Nanobody substitutions against a Rhizobium monooxygenase

A glutamate projects from a helix beside a largely hydrophobic patch on the target, an antibiotic biosynthesis monooxygenase from Rhizobium. The binder is a 122-residue nanobody. Every structure and change in binding described here is computed rather than measured.

Target sequence: MSRPYKFIIAIELHPGTRSEILARAPEVQAATRAEPGCLSYNFFTCTDDPDRLVVVETWKDEAAHASHMEQDHTKRFIAFHEQFHRSLTFETINTGT

Starting binder: QVQLQESGGGLVQAGGSLRLSCAASGSSPPLFMMGWYRQAPGKEREFVATITWAGKTNYADSVKGRFTISRDNAKNTVYLQMNSLKPEDTAVYYCAVSHRGVIVGEGDFDYWGQGTQVTVSS

Structure prediction before any mutation:
């Protein structure tokens, strides 16, 4: 079995900006989930810290994720949300098969 | 591990131009931040320019209007077009990249190139 490409993007936001991201989250989730090779794509909020978000993504392989990074909706969303980040980190998750 | 290959340095007369390139290789994830720093002899390394994944740029005041940073996300490559070069631009130029989406200072960059010499003669 091939190993899925899975990772977490951890984001800290400038105070008071979560609603800007959440207003767009349904649309970007729907567009991303429709892409070939997207196995899952979800935004998560922290229960007691409104300035923390996590995006968890699972892709068939690295190539599917590379194609995702070339999509216009991905580029537009990244260009939009960059202004709201105090930090962004990327953590690959090892998945067993 | 990301490996960086810089190119494009050299000797140029004042008023001339050079274009630096830095290609990143290695495994995912995306390199959200890319940038250039430089170090002249006897000085501390200093910031030159950064660029985000979406193409938002930031420049040191000393290079604004003369230098242009750009990137090709499909090739994982960052460029520095240096125009109207001055002897003061003489330095070793380092490319730096990070999986982080926000850089406060050079310590936030995960990977650094070996540096390429730029020498501007009067």
């Amino acid at each position: 079995m091939s190993r899925p490409y899975k990772f977490i993007i951890a984001i800290e936001l400038h105070p008071g900006t979560r609603s800007e991201i959440l207003a767009r989250a349904p649309e970007v989730q729907a567009a991303t989930r429709a892409e070939p090779g997207c196995l899952s794509y979800n935004f998560f909020t922290c229960t007691d810290d409104p300035d923390r978000l996590v995006v968890v993504e699972t892709w068939k392989d690295e190539a599917a994720h590379a194609s995702h990074m070339e999509q216009d909706h991905t580029k537009r969303f990244i260009a939009f949300h960059e202004q709201f980040h105090r930090s962004l980190t990327f953590e690959t998750i090892n998945t067993g098969t | 591990q990301v490996q960086l290959q810089e190119s494009g340095g050299g000797l140029v007369q004042a008023g001339g131009s050079l274009r630096l390139s830095c290609a990143a290789s290695g495994s995912s994830p995306p390199l959200f931040m890319m940038g250039w720093y430089r170090q002249a002899p006897g000085k501390e390394r200093e910031f030159v320019a950064t660029i985000t994944w979406a193409g938002k740029t930031n420049y040191a005041d000393s290079v604004k209007g003369r230098f242009t940073i750009s990137r090709d996300n499909a090739k994982n490559t960052v460029y520095l077009q240096m125009n109207s070069l001055k002897p003061e631009d003489t330095a070793v130029y380092y490319c730096a990249v990070s999986h982080r989406g926000v850089i406060v200072g050079e310590g936030d960059f995960d990977y650094w190139g070996q540096g390429t010499q730029v020498t501007v003669s009067s």

Numbering is sequential along each chain, with no antibody scheme. The binder's CDR2 loop meets that glutamate, Glu82. CDR1 lies against target Phe90, and CDR3 runs alongside the target strand containing Leu88. Each mutant is made from the parent sequence, the best design so far.

Would P29M be a step backward for this binder? Yes, predicted binding worsens. Binder Pro29 rests against target Phe90, whereas the methionine mutant has no reliable placement. Proline's rigid ring may help shape CDR1, and it stays.

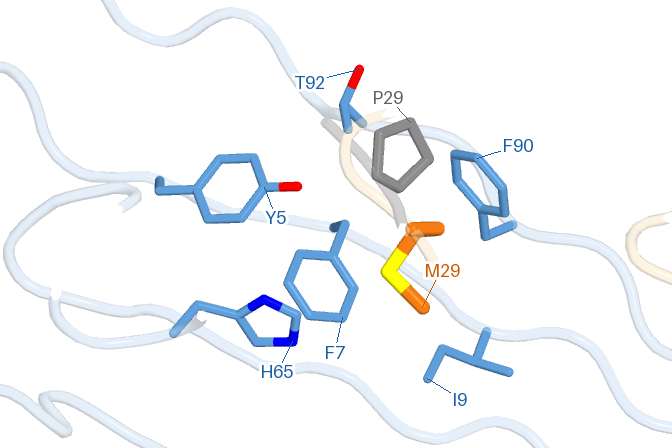
P29M near target Tyr5 and Phe90, with the old side chain gray, the new one orange and target residues blue. Here and below, any dashes link polar atoms that lie close in one sampled model; the text follows the consensus of the predictions, so the two can differ.

If P29L went into the binder, would the complex be more or less stable? Less stable, by prediction, and its arrangement is uncertain. Leucine is also hydrophobic, so that property alone seems insufficient to replace proline against target Phe90.

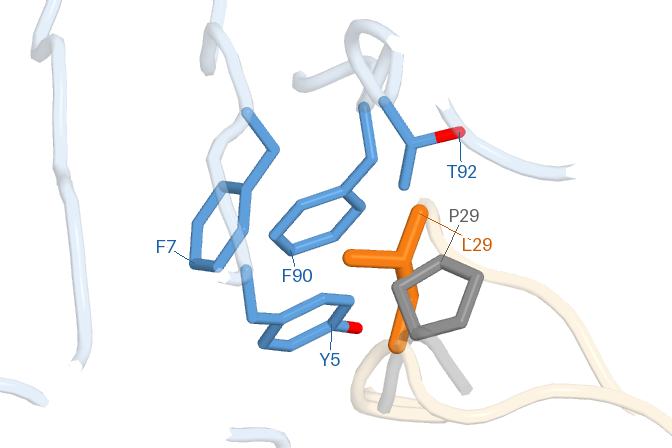
P29L near target Tyr5, Phe7 and Phe90.

Which bin fits W53Y/A54G/G101Q: stronger binder, weaker binder or no change? Weaker binder, as modelled. In the parent sequence, Trp53 touches target Met69 and Ile78, Ala54 touches target Ile78 and Ala79, and Gly101 makes a backbone hydrogen bond with target Leu88. The mutant cannot be placed confidently, and no single substitution can be blamed.

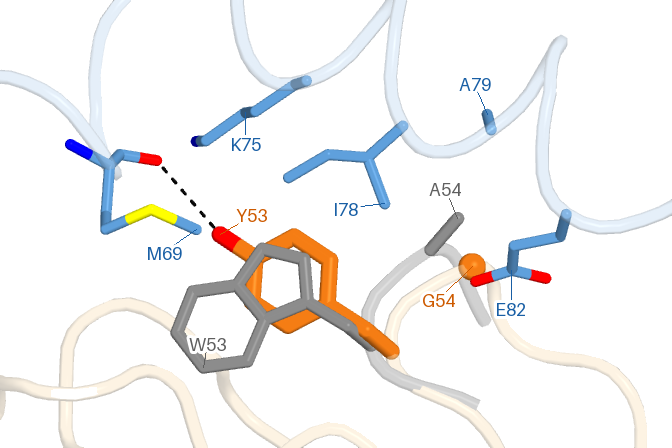
W53Y and A54G near target Met69, Ile78 and Ala79.

If we swap in S28G/K56R, does the binder hold onto the target any differently? Yes, it is predicted to hold on far better. Binder Lys56 hardly reaches target Glu82, but arginine forms a salt bridge with it and a hydrogen bond to the target's Ala79 backbone. Binder Gly28 largely gives up serine's contact with target Tyr5. Arginine's broad, charged tip plausibly helps, though neither substitution is isolated. Both enter the parent sequence.

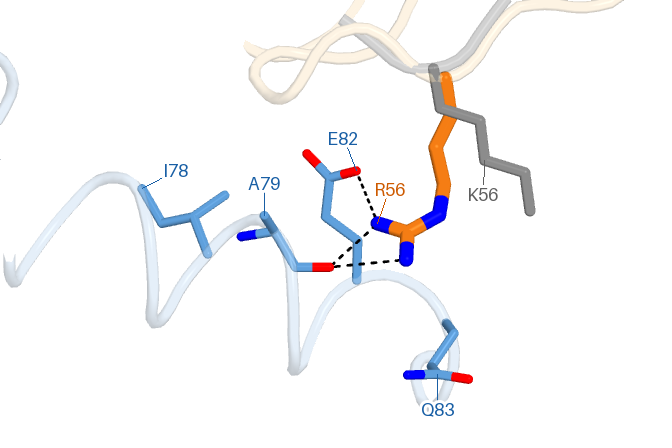
K56R near target Ala79, Glu82 and Gln83.

Would G101L set this binder back? Yes, predicted binding worsens sharply. Binder Gly101 pairs with target Leu88 through its backbone, and the mutant yields no dependable structure. Leucine has the same hydrogen-bonding backbone atoms, so that contact does not explain the loss.

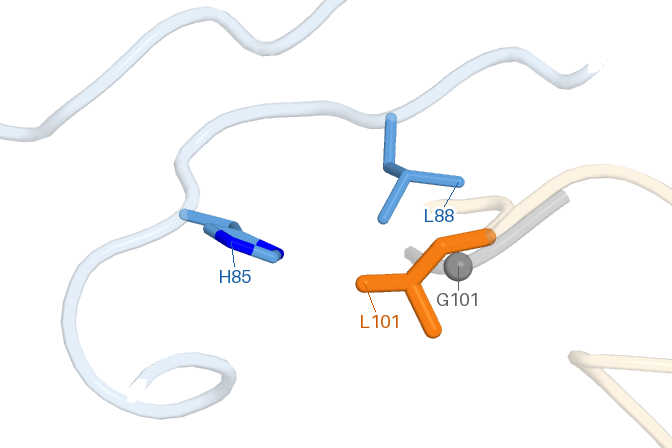
G101L near target His85 and Leu88.

With F32W in the binder, would the complex be more or less stable? About equally stable, by prediction. Binder Phe32 lies against target Met69, Leu88 and Phe90. Tryptophan leaves Met69, reaches target Ile78 and His81, and hydrogen-bonds to Glu82, as its ring NH allows. The added contacts bring no clear gain, and the parent sequence stands.

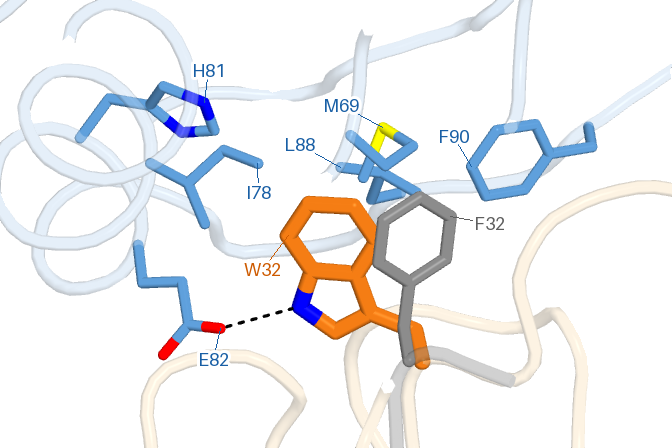
F32W near target Ile78, Glu82, Leu88 and Phe90.

Does F32W/W53Y/G101L belong under stronger binder, weaker binder or no change? Stronger binder, as modelled, and it becomes the parent sequence. Binder Trp32 hydrogen-bonds to target Glu82, while binder Tyr53 preserves the contacts with target Met69 and Ile78. Binder Leu101 keeps the backbone pairing and adds packing against target His85, Ser87 and Leu88. Alone, F32W is neutral and G101L very harmful, so the substitutions appear to depend on one another.

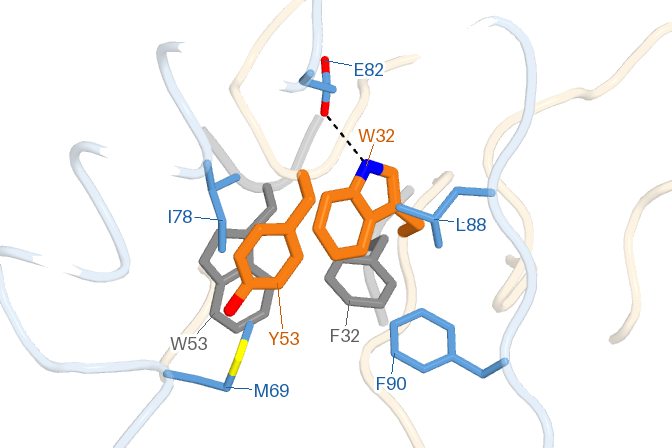
F32W and W53Y near target Met69, Ile78 and Glu82.

Does swapping in P30H/R100Y alter the binder's hold? Yes, it is predicted to lose much of its hold, with no convincing complex emerging. Binder Pro30 normally nestles against target His65, Met69 and Phe90, and binder Arg100 against target Thr89. Either new aromatic ring might fit poorly.

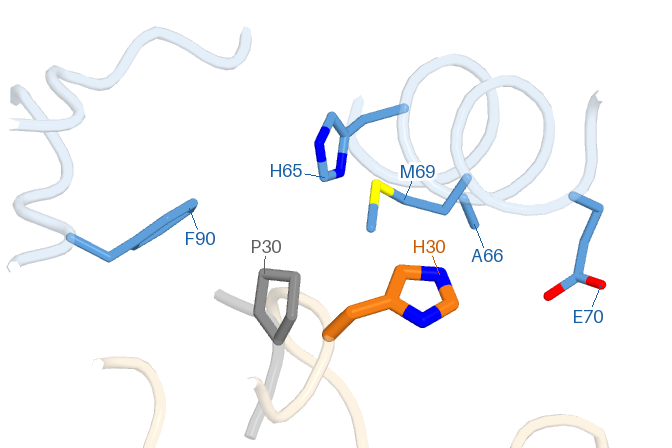
P30H near target His65, Met69 and Phe90.

Would W32V/Y53K be a step backward? Yes, predicted binding worsens greatly, and the binder's position is unresolved. Valine probably cannot span target Ile78, Leu88 and Phe90 as tryptophan does, and its side chain cannot hydrogen-bond to Glu82. Lysine would bring charge where tyrosine covers hydrophobic target Met69 and Ile78.

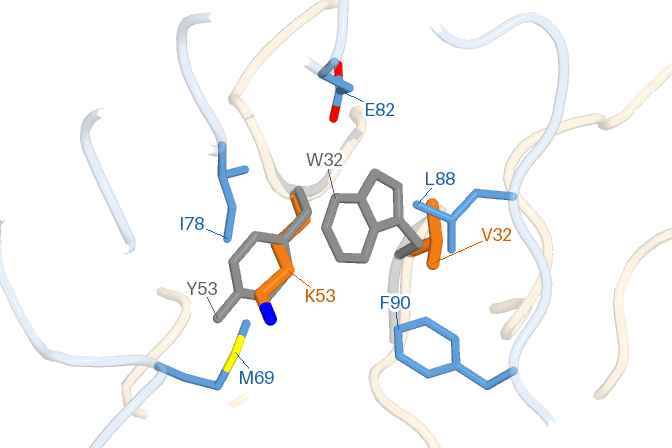
W32V/Y53K laid onto the earlier pose, near target Met69, Ile78 and Leu88.

If R100T/L101F went in, would the complex gain or lose stability? It is expected to be less stable. Binder Thr100 still touches target Thr89, and binder Phe101 keeps the backbone pairing but leaves target Ser87. A backbone hydrogen bond from binder Gly28 to target Glu62 also disappears. These modest differences do not identify a cause.

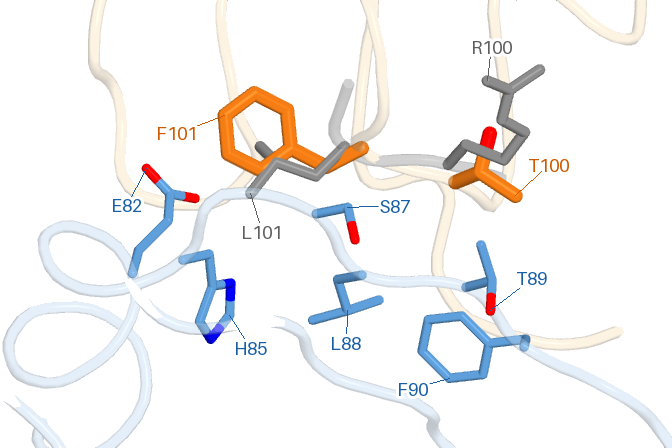
R100T/L101F near target Ser87, Leu88 and Thr89.

Where does P29Y/Y53V/R56G sort: stronger binder, weaker binder or no change? A far weaker binder, by prediction, with no trustworthy placement. It removes the proline against target Phe90, the aromatic ring over target Met69 and Ile78, and the salt bridge to target Glu82. Any of these could matter.

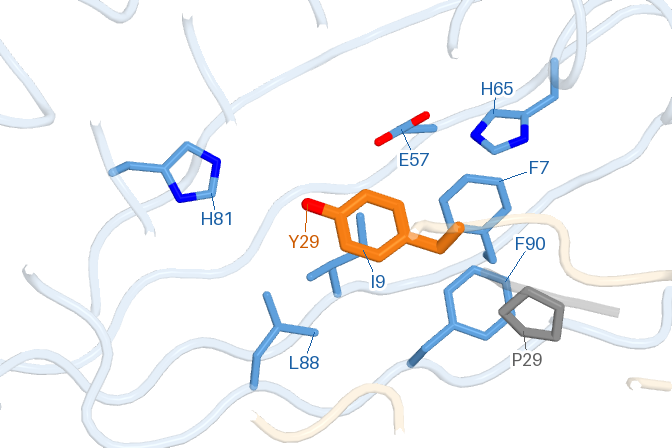
P29Y near target Phe7, His65 and Phe90.

If we swap in G28R/R100H/V102L, does the binder hold on any differently? Yes, it loses hold in the model. Binder His100 adds a hydrogen bond to the target's Phe90 backbone, but binder Arg28 loses glycine's bond to target Glu62, and binder Leu102 loses valine's contact with target Ser87. Binder Trp32 also parts from target Glu82 and Phe90, so the losses may outweigh the new bond.

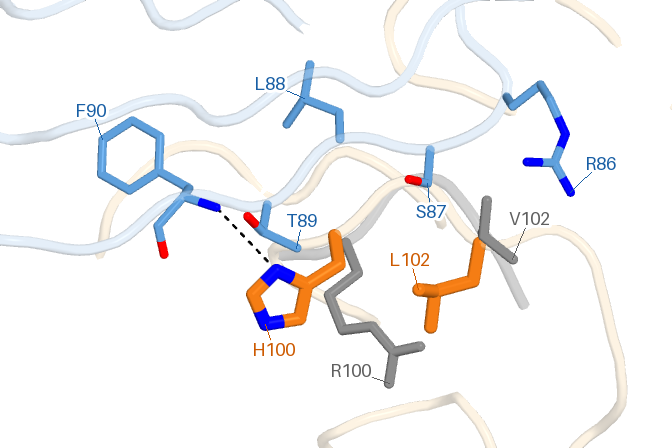
R100H and V102L near target Ser87, Thr89 and Phe90.

Would V102F be a step backward for this binder? No, a predicted step forward, and it joins the parent sequence. Valine rests on target Ser87, whereas phenylalanine only grazes target Arg86. However, binder Ile103 now packs against that arginine, and binder Glu106 forms a salt bridge with it. The benefit may be indirect, through a repositioned CDR3.

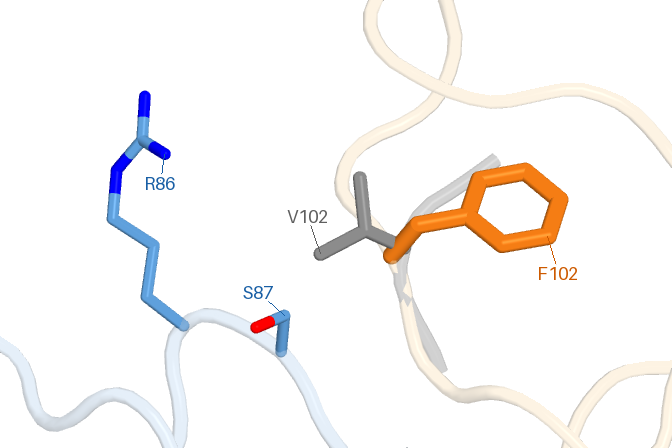
V102F near target Arg86 and Ser87.

Would G28D/A54P/L101I make the complex more or less stable? Far less stable, by prediction, and no clear pose results. Aspartate puts negative charge near target Glu62, which glycine only brushes. Proline lacks the backbone NH with which binder Ala54 presumably bonds to target Glu82. Isoleucine branches earlier than leucine and might sit differently against target His85 and Leu88. These possible causes cannot be separated.

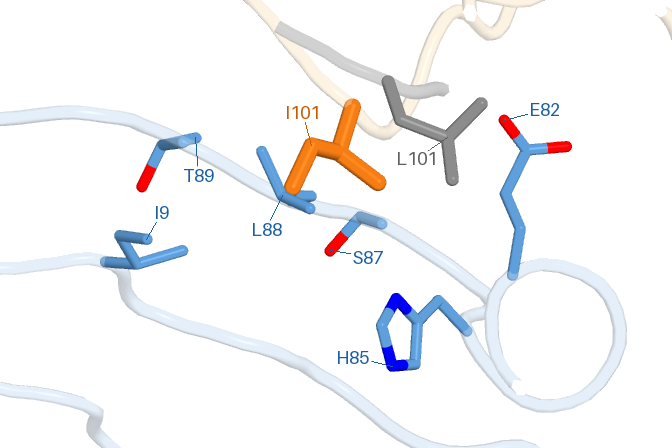
L101I laid onto the earlier pose, near target His85 and Leu88.

Which bin takes S27T/R56S: stronger binder, weaker binder or no change? A much weaker binder, as computed. Binder position 27 scarcely meets target Glu62 either way. Binder Arg56 lies against target Gln83 in this parent sequence, while serine only skims target Glu82. Losing a long, positive side chain beside the glutamate is a plausible cause, though it is not isolated.

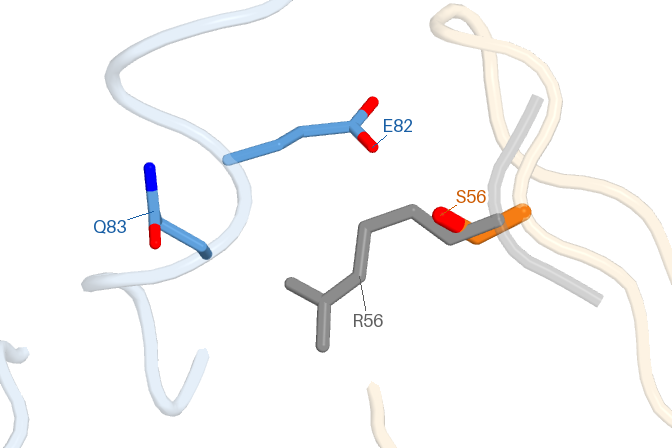
R56S near target Glu82 and Gln83.

With T52K/A54V/H99L swapped in, does the binder's hold change? Yes, its predicted hold falls steeply, and its placement is doubtful. In the parent sequence, Thr52 and Ala54 both hydrogen-bond to target Glu82, while His99 lightly touches target Leu88 and Phe90. Larger side chains may crowd the glutamate, but H99L could also be responsible.

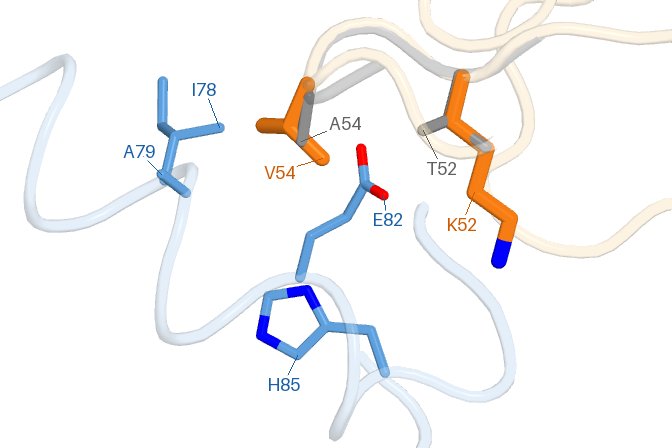
T52K and A54V laid onto the earlier pose, near target Ile78 and Glu82.

Would H99M be a step backward? Yes, predicted binding worsens greatly. Neither side chain makes much target contact, yet binder Trp32 loses its contact with target Phe90 and its bond to Glu82, and binder Glu106 loses its bridge to target Arg86. Binder Arg56 regains its bridge to Glu82, apparently too little to compensate. Histidine may support the surrounding loops, and it stays.

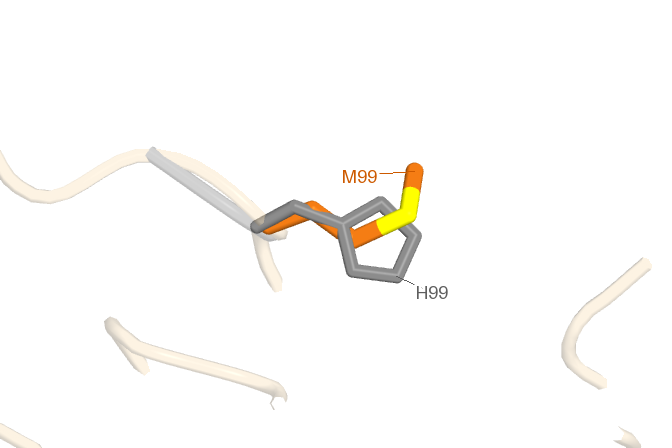
H99M, with no target residue close enough to be drawn.

The best design carries S28G/F32W/W53Y/K56R/G101L/V102F. It is predicted to bind far better than the starting nanobody, with a confidently modelled interface.

Final binder: QVQLQESGGGLVQAGGSLRLSCAASGSGPPLWMMGWYRQAPGKEREFVATITYAGRTNYADSVKGRFTISRDNAKNTVYLQMNSLKPEDTAVYYCAVSHRLFIVGEGDFDYWGQGTQVTVSS

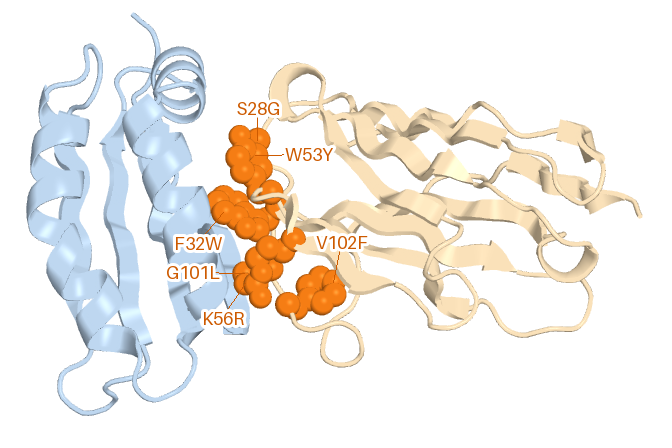
The whole final complex, with the target pale blue, the binder pale orange and side chains that differ from the start as orange spheres.

The predictions favor a binder that surrounds target Glu82 with hydrogen-bond donors, here its own Trp32, Thr52 and the backbones of Tyr53 and Ala54, with Arg56 nearby. They favor rings over the hydrophobic patch of target Met69, Ile78, Leu88 and Phe90: prolines at binder positions 29 and 30, and aromatics at 32 and 53. In CDR3, they favor Leu101 paired with target Leu88, provided binder Trp32 and Tyr53 accompany it, and Ile103 and Glu106 facing target Arg86. Binder His99 and Phe102 appear valuable despite little direct contact.

The same predictions argue against replacing binder Pro29 or His99. Less certainly, because the substitutions come in groups, they also discourage replacing binder Pro30, removing the aromatics at 32 and 53, shortening Arg56, or adding bulk at 52 and 54.